User: A protein surface that mixes charged side chains with small hydrophobic patches poses a chemical problem: a binder has to cover the patches without burying charges unpaired. How does an antibody Fv manage that on octaprenyl diphosphate synthase from Gammaproteobacteria?

Target: MANADAATQDALRLFGLHIGTAFQLIDDALDYDGDAVSLGKNVGDDLAEGKPTLPLIHAMTQCSESETKLIRECLSNKTPLLPDTLAQVISIIRESGSLEYTRAKAQEQATLALSKLSLLPPSVYRDALHTLAEFSVARNV

Starting Fv: VH: EVQLQQSGVELVRAGSSVKMSCKASGYTFTKDTINWVKQRPGQGLEWIGYNIPYLDTTAYNEKFKGKTTLTVDKSSSTAYMQLRSLTSEDSAVYFCARNDWKYSPNPMEYWGQGTTLTVSS VL: DIQMTQIPSSLSASLGDRVSISCRASQDKKVFRNWYQQKPDGTIKLLIYFSDDLHSGVPSRFSGSGSGTDYSLTISNLEQEDIATYFCQQFGYEPRTFGGGTKLEIK

The two are predicted to dock like this:
């Protein structure tokens, strides 16, 4: 069953999937993004909650076995997240290029979302969706 | 080769204060944790607290919170510990211990030689 | 606070022997054990971190093991340079606490 209504509905579903993923990946990157002065504040909440997000997962592919052990213990949520432990994990994430990697993956998703919009007829709604896709990866907050 | 150099032997009167130092020699730490540890004669090791210069953060063992002040001069990479209201119970060897986050996430990777403090009545 | 109990407090052994030093935590917490060596001149160095990882430059005759509350440091094929006091430590909770130490002598 491949008529114009079904193709349009599938394009909108895929658009929503890709833009939702892009939005989440940016949120994941922002959790670890900040200057050194703000590091001890609301940075690293996902790590403290034991949430293995892409910045952390990618960093684990780039770091030493000892560093991977440290990260795994933090994710187990059985060891308190001490300030120097948090700072070390954040330093690993930032210096491995994992924030840049995560933002690049978010951009790939936004590009896929935009490709689904090309299947829709021109409208003010299509223009609004295009703007939303661009916003999803351009955020700093 | 990493060497931590601590200030020399201290002989001080009860009731006074003392400030001792810990400096890396021949090496510059980029990101580190700086711990202080007390060892009384014939006794084990007791953790005092740490500085994390990168976060401008200090933490204390509650036992030492009113006794000690831990500071860092980032420009010289020198850590300081001040002990106040000295008593004979403060007579001990005091160690600094630092790690380099670049090579190890362990907070007590390198140790200074210790500063011997003797408090006289 | 997590109290660390080391057994024995002192130990006398012969060159070439294999010895073990016990470190027990007062609470069953999933925390790593570090091991330190204090030479007779007072200098301290890290031997083992994360319970079983050898620090750079430490001879392979040193090993760490254990689970739950009970961990140990094993020294095989004892050498003269191993004369020292050995300390365990937990660093996952504040205050960071050390064991009471084990003084090793070679007879």
């Amino acid at each position: 069953m491949a008529n114009a209504d079904a193709a349009t509905q599938d394009a909108l579903r895929l658009f929503g999937l890709h833009i939702g993923t892009a939005f989440q990946l940016i949120d994941d990157a922002l959790d670890y993004d900040g200057d050194a002065v703000s590091l001890g504040k609301n940075v690293g909440d996902d790590l403290a909650e034991g949430k293995p997000t892409l910045p952390l997962i990618h960093a684990m592919t780039q770091c030493s076995e000892s560093e991977t052990k440290l990260i795994r213990e933090c994710l187990s949520n059985k060891t308190p997240l001490l300030p120097d432990t948090l700072a070390q994990v954040i330093s690993i994430i930032r210096e491995s290029g994992s924030l840049e990697y995560t933002r690049a993956k978010a951009q790939e998703q936004a590009t896929l979302a935009l490709s689904k919009l090309s299947l829709l007829p021109p409208s003010v709604y299509r223009d609004a969706l295009h703007t939303l896709a661009e916003f999803s990866v351009a955020r700093n907050v | 080769e990493v060497q931590l150099q601590q200030s020399g032997v201290e002989l001080v009167r009860a009731g006074s204060s003392v400030k001792m130092s810990c400096k890396a020699s021949g090496y510059t730490f980029t990101k580190d944790t700086i711990n202080w540890v007390k060892q009384r004669p014939g006794q084990g090791l007791e953790w005092i607290g740490y500085n994390i210069p990168y976060l401008d953060t200090t933490a204390y063992n509650e036992k030492f919170k009113g006794k000690t002040t831990l500071t860092v001069d980032k420009s010289s990479s020198t850590a300081y510990m001040q002990l106040r209201s000295l008593t004979s119970e403060d007579s001990a060897v005091y160690f600094c211990a630092r790690n380099d986050w670049k090579y190890s996430p362990n907070p007590m990777e390198y140790w200074g030689q210790g500063t011997t403090l003797t408090v006289s009545s | 606070d997590i109290q660390m109990t080391q057994i024995p407090s002192s130990l006398s052994a012969s060159l070439g022997d294999r010895v073990s030093i016990s470190c027990r935590a007062s609470q069953d917490k999933k925390v790593f054990r570090n091991w330190y060596q204090q030479k007779p001149d007072g200098t301290i160095k890290l031997l083992i971190y994360f319970s079983d990882d050898l620090h750079s430059g430490v001879p392979s005759r040193f090993s760490g093991s254990g689970s739950g509350t009970d961990y140990s440091l094993t020294i095989s094929n004892l050498e003269q340079e191993d004369i020292a006091t050995y300390f365990c430590q937990q660093f996952g909770y504040e205050p960071r606490t050390f064991g009471g130490g084990t003084k090793l002598e070679i007879k």

Advisor: Nothing here is measured; all structures and effects on binding are computed. HC and LC mark the binder's heavy and light chains, each numbered sequentially. Every mutant is compared with the parent, the best design so far.

User: The starting Fv has no reliable placement, so its contacts are unknown. Take HC I to V at position 52 and K to R at 102, with LC G to Y at 92. Harmful or helpful?

Advisor: Helpful, by prediction, and this becomes the parent. HC V52 rests against target D84 and LC Y92 against target E73 and C74, while HC R102 finds no lasting partner. The tyrosine may supply surface that glycine lacks, but no substitution is isolated.

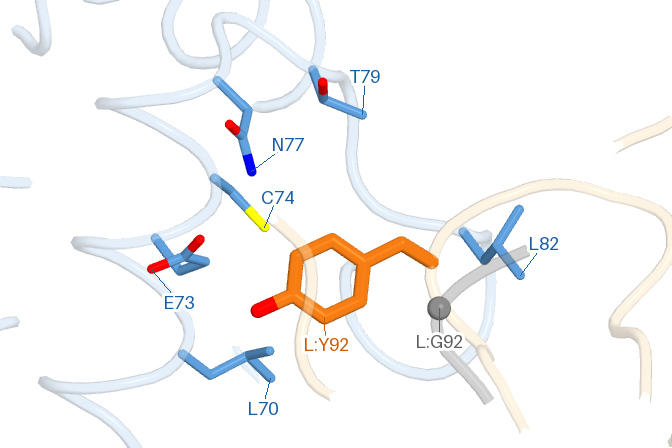
LC G to Y at position 92 near target E73 and C74, with the old residue gray, the new orange and the target blue. In every panel, a dashed line is a polar contact in that particular model; the text counts only contacts that most of the models share.

User: Next come HC T to I at position 33 and Y to L at 50, with LC Y to F at 93. HC T33 touches target D84, HC Y50 touches target P83 and hydrogen-bonds to D84, and LC Y93 meets target T79. Which way does predicted binding move?

Advisor: No real shift is predicted, so the parent stays. HC L50 loses the hydrogen bonds, HC I33 still touches target D84, and LC F93 meets target N77 and T79. New packing by HC V52 and A59 on target P83 may compensate.

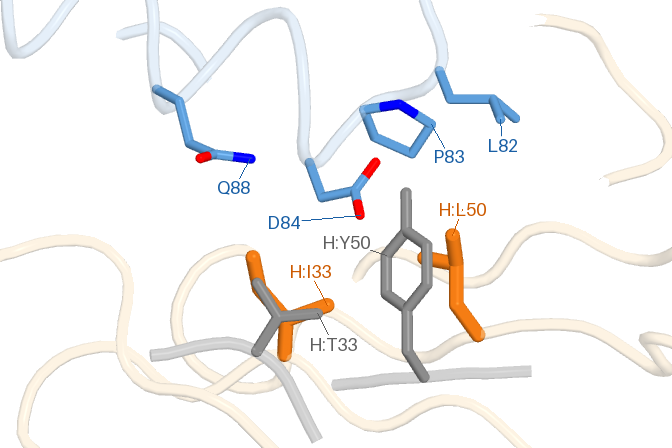
HC Y to L at position 50 and T to I at 33, near target P83 and D84.

User: Do HC K to D at position 31, T to V at 33 and W to L at 101 do anything? The lysine bonds to target S91 and E95, the threonine touches D84, and the tryptophan covers A87, Q88 and S91.

Advisor: Yes, they greatly weaken predicted binding, leaving no dependable placement. Losing a salt bridge and a broad ring together may be too much for this parent.

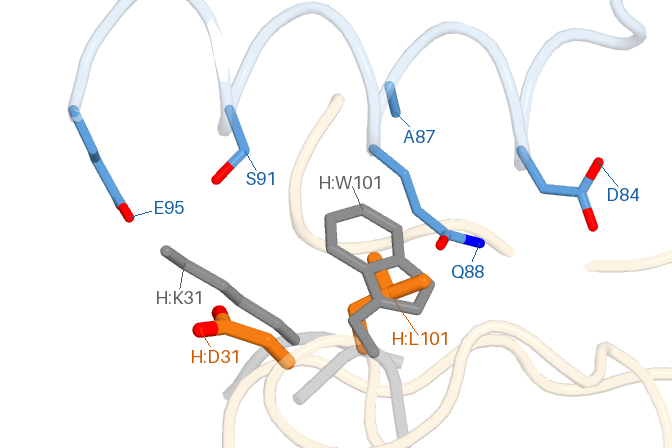
HC W to L at position 101 and K to D at 31, overlaid on the parent's pose near target S91 and E95.

User: Consider HC Y to F at position 54 with LC Y to D at 93. The first tyrosine touches target A87 and S91, the second T79. Is this mutant expected to bind more tightly?

Advisor: No, far less tightly as modelled, with its position unresolved. Either the missing hydroxyl or the new charge could be responsible.

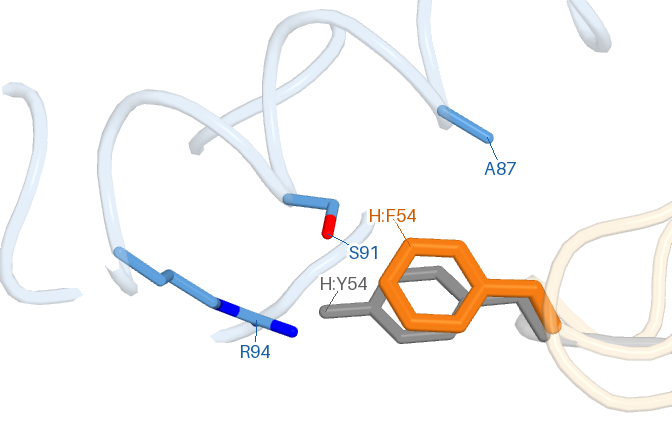
HC Y to F at position 54, overlaid on the parent's pose near target A87 and S91.

User: Now take HC Y to F at position 50, with LC D to E at 53 and Y to D at 92. The old residues respectively hydrogen-bond to target D84, pair with K69, and touch E73 and C74. Would this be predicted to bind less well?

Advisor: Yes, less well by prediction, and no clear complex emerges. Phenylalanine lacks the hydrogen-bonding hydroxyl, and LC D92 may repel target E73.

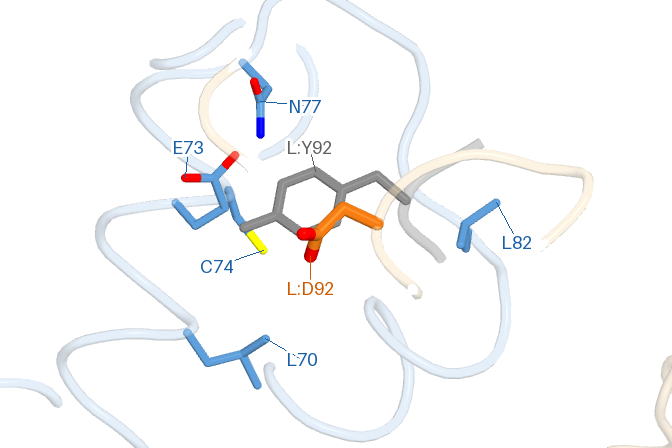
LC Y to D at position 92, near target E73 and C74.

User: Could LC K to R at position 30 and V to F at 31 boost modelled affinity? Both old residues graze target E73, and the lysine also brushes N77.

Advisor: Yes, a boost is predicted, and both carry forward. LC R30 forms a salt bridge with target E73, touches S76 and makes a backbone hydrogen bond with N77. LC F31 adds a backbone hydrogen bond with target E73, suggesting a better-seated loop.

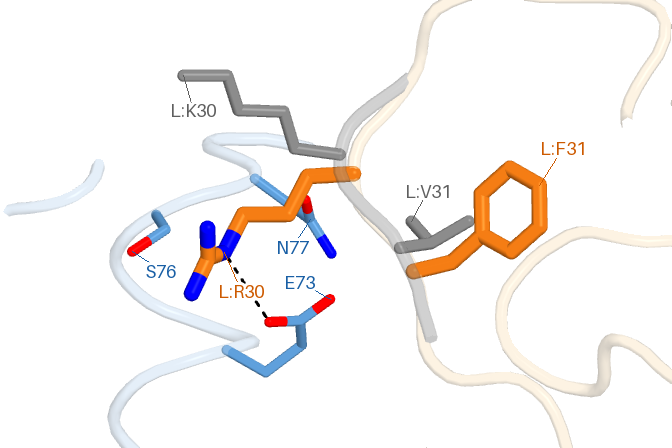
LC K to R at position 30 and V to F at 31, near target E73, S76 and N77.

User: Are HC K to Y at position 31 and V to Y at 52 harmful or helpful? The lysine still bonds to target S91 and E95, and the valine touches D84.

Advisor: Very harmful, the model predicts, with no settled arrangement. The salt bridge is forfeited, and tyrosine may be too bulky at HC 52.

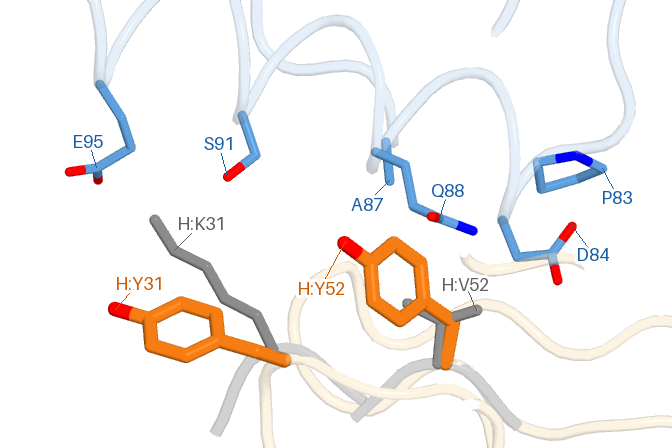
HC K to Y at position 31 and V to Y at 52, overlaid on the parent's pose near target D84 and E95.

User: Which way does computed binding go with HC K to D at position 31 and D to L at 100, plus LC Y to Q at 93? HC K31 holds target S91 and E95, HC D100 has no regular contact, and LC Y93 skims target N77, T79 and L82.

Advisor: Sharply downward in the prediction, and the placement becomes uncertain. Beyond the lost salt bridge, replacing HC D100 might disturb its loop.

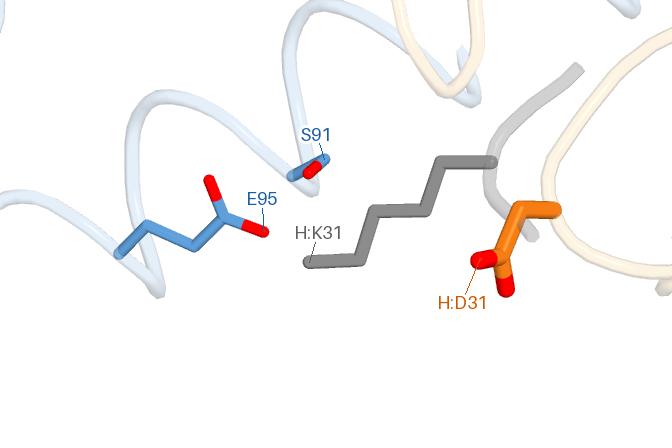
HC K to D at position 31, near target S91 and E95.

User: Do HC T to I at position 58 and Y to G at 103, with LC R to K at 96, change anything? Only the arginine steadily engages the target, touching L82 and pairing with D84.

Advisor: Not really; predicted binding is level and the parent stays. LC K96 keeps the salt bridge, and HC G103 grazes target S64 and E67. Added packing on target P83 and A87 may offset lost hydrogen bonds to S91 and D84.

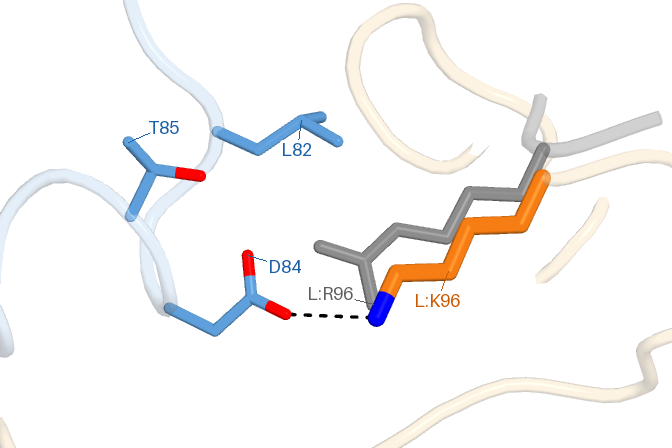
LC R to K at position 96, near target L82 and D84.

User: Take HC W to L at position 101 and N to L at 106. The tryptophan covers target A87, Q88 and S91, while the asparagine has no stable contact. Is predicted binding tighter?

Advisor: No, it is computed to be much looser, without a trustworthy pose. Reduced packing or an altered loop shape could contribute.

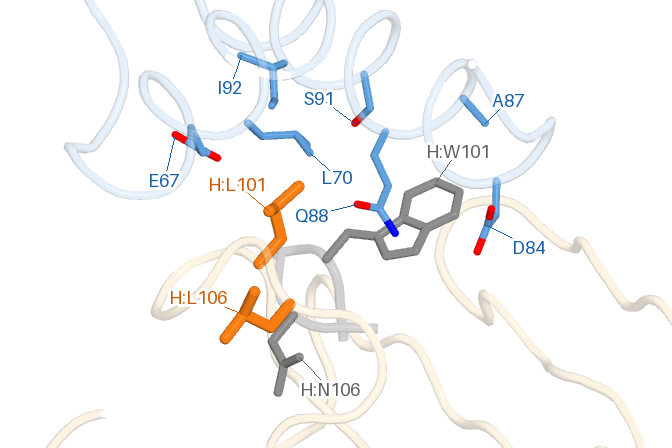
HC W to L at position 101 and N to L at 106, near target A87, Q88 and S91.

User: Would a mutant with HC Y to L at position 54 and Y to G at 103, plus LC R to K at 96, be expected to bind less well? Neither tyrosine consistently touches the target in this parent, and the arginine meets target L82 and D84.

Advisor: No, it is predicted to bind better and becomes the parent. HC L54 nestles against target A87 and I90, neighboring HC L55 reaches target L39, and LC K96 keeps its salt bridge. The other two substitutions also appear in an earlier neutral mutant, which points to the leucine's hydrophobic fit, though that mutant also alters HC 58.

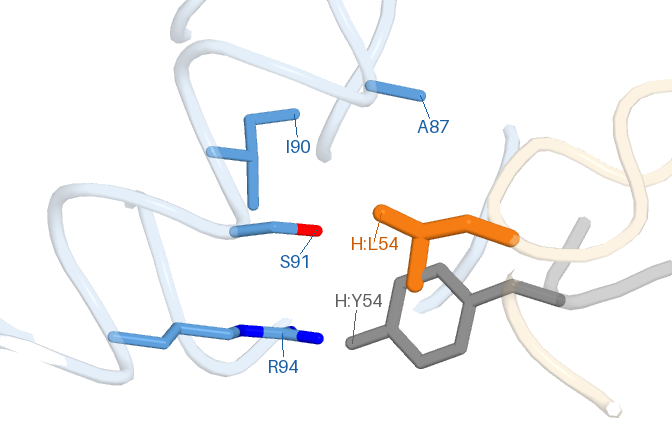
HC Y to L at position 54 near target A87 and I90, with the old binder overlaid on the new pose.

User: Could HC L to V at position 55, with LC R to F at 30 and F to W at 91, raise predicted affinity? The leucine touches target L39, P83, L86 and A87, the arginine pairs with E73, and the phenylalanine brushes L82 and T85.

Advisor: No, expected affinity falls steeply, and the Fv finds no definite seat. Valine may be too short for the hydrophobic patch, and the salt bridge is removed too.

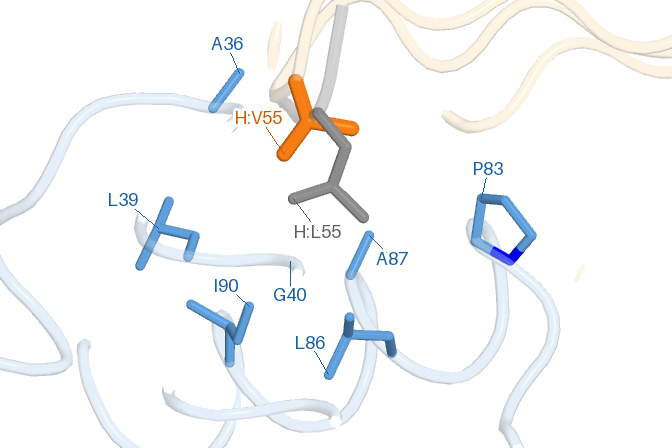
HC L to V at position 55, overlaid on the parent's pose near target L39, P83 and L86.

User: Do HC Y to R at position 50 and L to M at 55, with LC D to T at 53, help or harm? The tyrosine lies against target P83 and D84, the leucine fills that hydrophobic patch, and the aspartate pairs with target K69.

Advisor: They harm modelled binding severely, leaving the geometry unclear. Ring packing, leucine's branched shape and a charge pair all go at once, and any could matter.

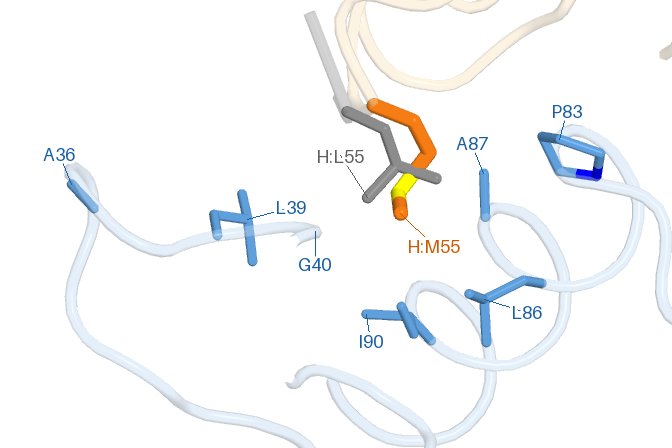
HC L to M at position 55, near target L39, P83 and L86.

User: What direction follows HC L to F at position 54 and L to Y at 55, with LC R to S at 30? The leucines cover target L39, P83, L86, A87 and I90, and the arginine pairs with E73.

Advisor: Steeply downward, as computed, with no convincing placement. The rings may crowd the patch, though serine also gives up the salt bridge.

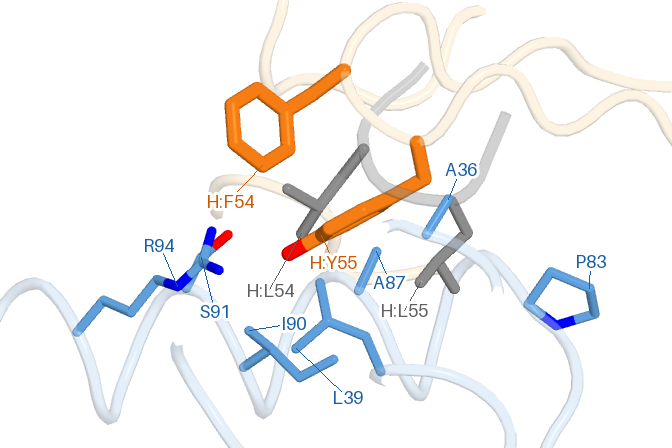
HC L to F at position 54 and L to Y at 55, overlaid on the parent's pose near target A87 and I90.

User: Do HC Y to S at position 50 and L to D at 54 have any effect? The tyrosine touches target P83 and D84, the leucine A87 and I90.

Advisor: Yes, predicted binding weakens greatly. Neither new residue holds a contact, and HC L55 loses target L39 and L86. Serine is probably too small, and aspartate too polar for a greasy surface.

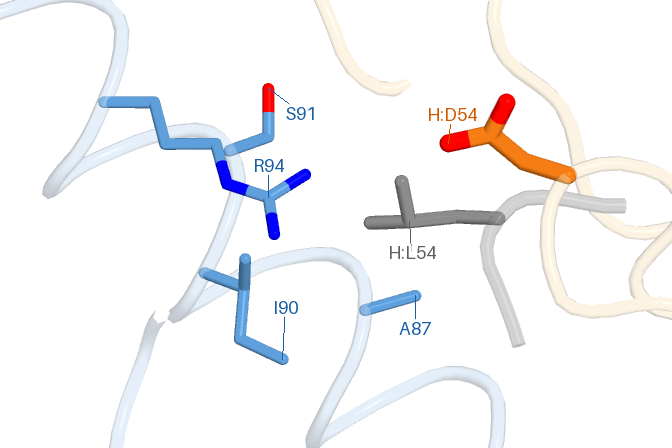
HC L to D at position 54, near target A87 and I90.

User: Consider HC K to D at position 31 and W to L at 101, with LC F to Y at 32. Both old HC residues now contact target E95, and LC F32 touches target K69, L70 and E73. Is this expected to bind more tightly than the parent?

Advisor: Yes, more tightly by prediction, and all three carry forward. HC L101 lies on target A87, Q88 and S91, HC D31 has no firm contact, and LC Y32 touches target K69 and E73. HC R102 gains a salt bridge with target E67 and packing on S91 and I92, which may explain the improvement. The same HC substitutions appear in much poorer mutants, so their effect seems to depend on the surrounding sequence.

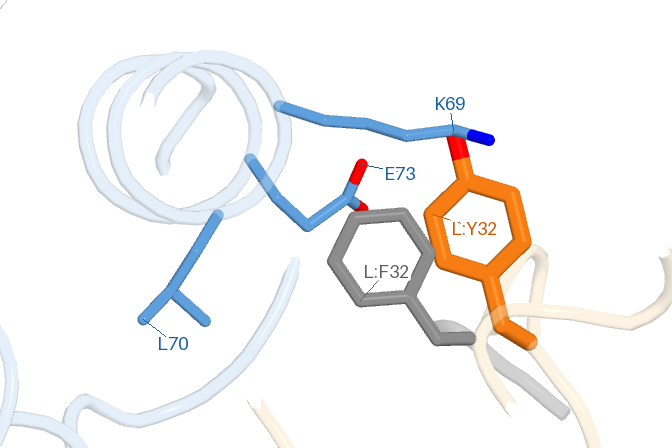
LC F to Y at position 32, near target K69, L70 and E73.

User: Would a mutant with HC L to Y at position 55, plus LC Y to K at 49 and F to V at 50, be predicted to bind less well? The leucine touches target P83, L86 and A87, the framework tyrosine hydrogen-bonds to S66, and the phenylalanine covers K69 and L70.

Advisor: Yes, far less well as modelled, with no secure pose. Crowding at HC 55 and lost LC packing are both plausible causes.

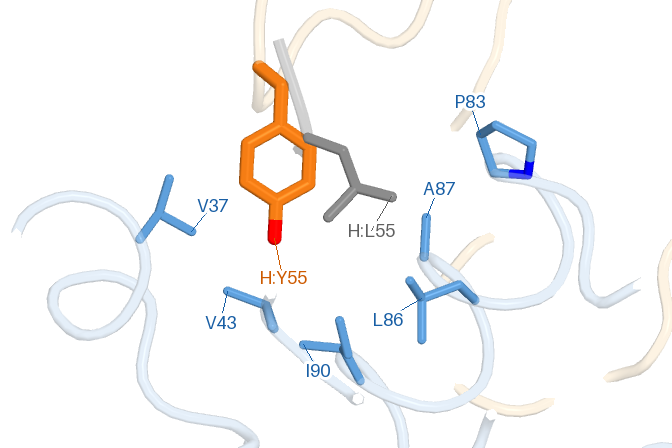
HC L to Y at position 55, overlaid on the parent's pose near target P83, L86 and A87.

User: Which design is best overall?

Advisor: The current parent, predicted to bind far better than the start. It carries the new residues HC D31, V52, L54, L101, R102 and G103, and LC R30, F31, Y32, Y92 and K96.

Final Fv: VH: EVQLQQSGVELVRAGSSVKMSCKASGYTFTDDTINWVKQRPGQGLEWIGYNVPLLDTTAYNEKFKGKTTLTVDKSSSTAYMQLRSLTSEDSAVYFCARNDLRGSPNPMEYWGQGTTLTVSS VL: DIQMTQIPSSLSASLGDRVSISCRASQDKRFYRNWYQQKPDGTIKLLIYFSDDLHSGVPSRFSGSGSGTDYSLTISNLEQEDIATYFCQQFYYEPKTFGGGTKLEIK

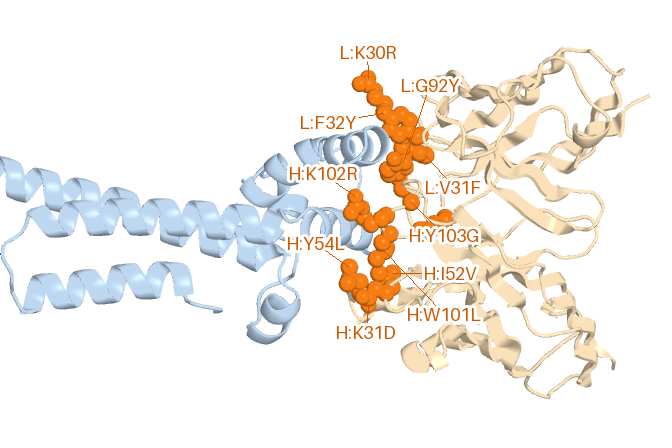
The final complex, with the target pale blue, the binder pale orange and side chains that differ from the start as orange spheres.

User: What does this target want from a binder?

Advisor: The predictions favor medium-sized aliphatic side chains along target P83 to S91: leucines at HC 54, 55 and 101, and valine at HC 52. They favor complementary charges nearby, with HC R102 pairing with target E67 and E95, LC K96 with target D84, and LC D52 and D53 with target K69. Aromatic rings suit LC 32, 49, 50, 92 and 93, which line target S66 to P80, and HC 50 beside target D84. LC R30 is less certain, since it ends up near the like charge of target K78.

Because substitutions come in groups, the cautions are inferences. The predictions favor leaving HC L55 alone, avoiding acid or phenylalanine at HC 54 and bulk at HC 52, and keeping acids out of LC 92 and 93.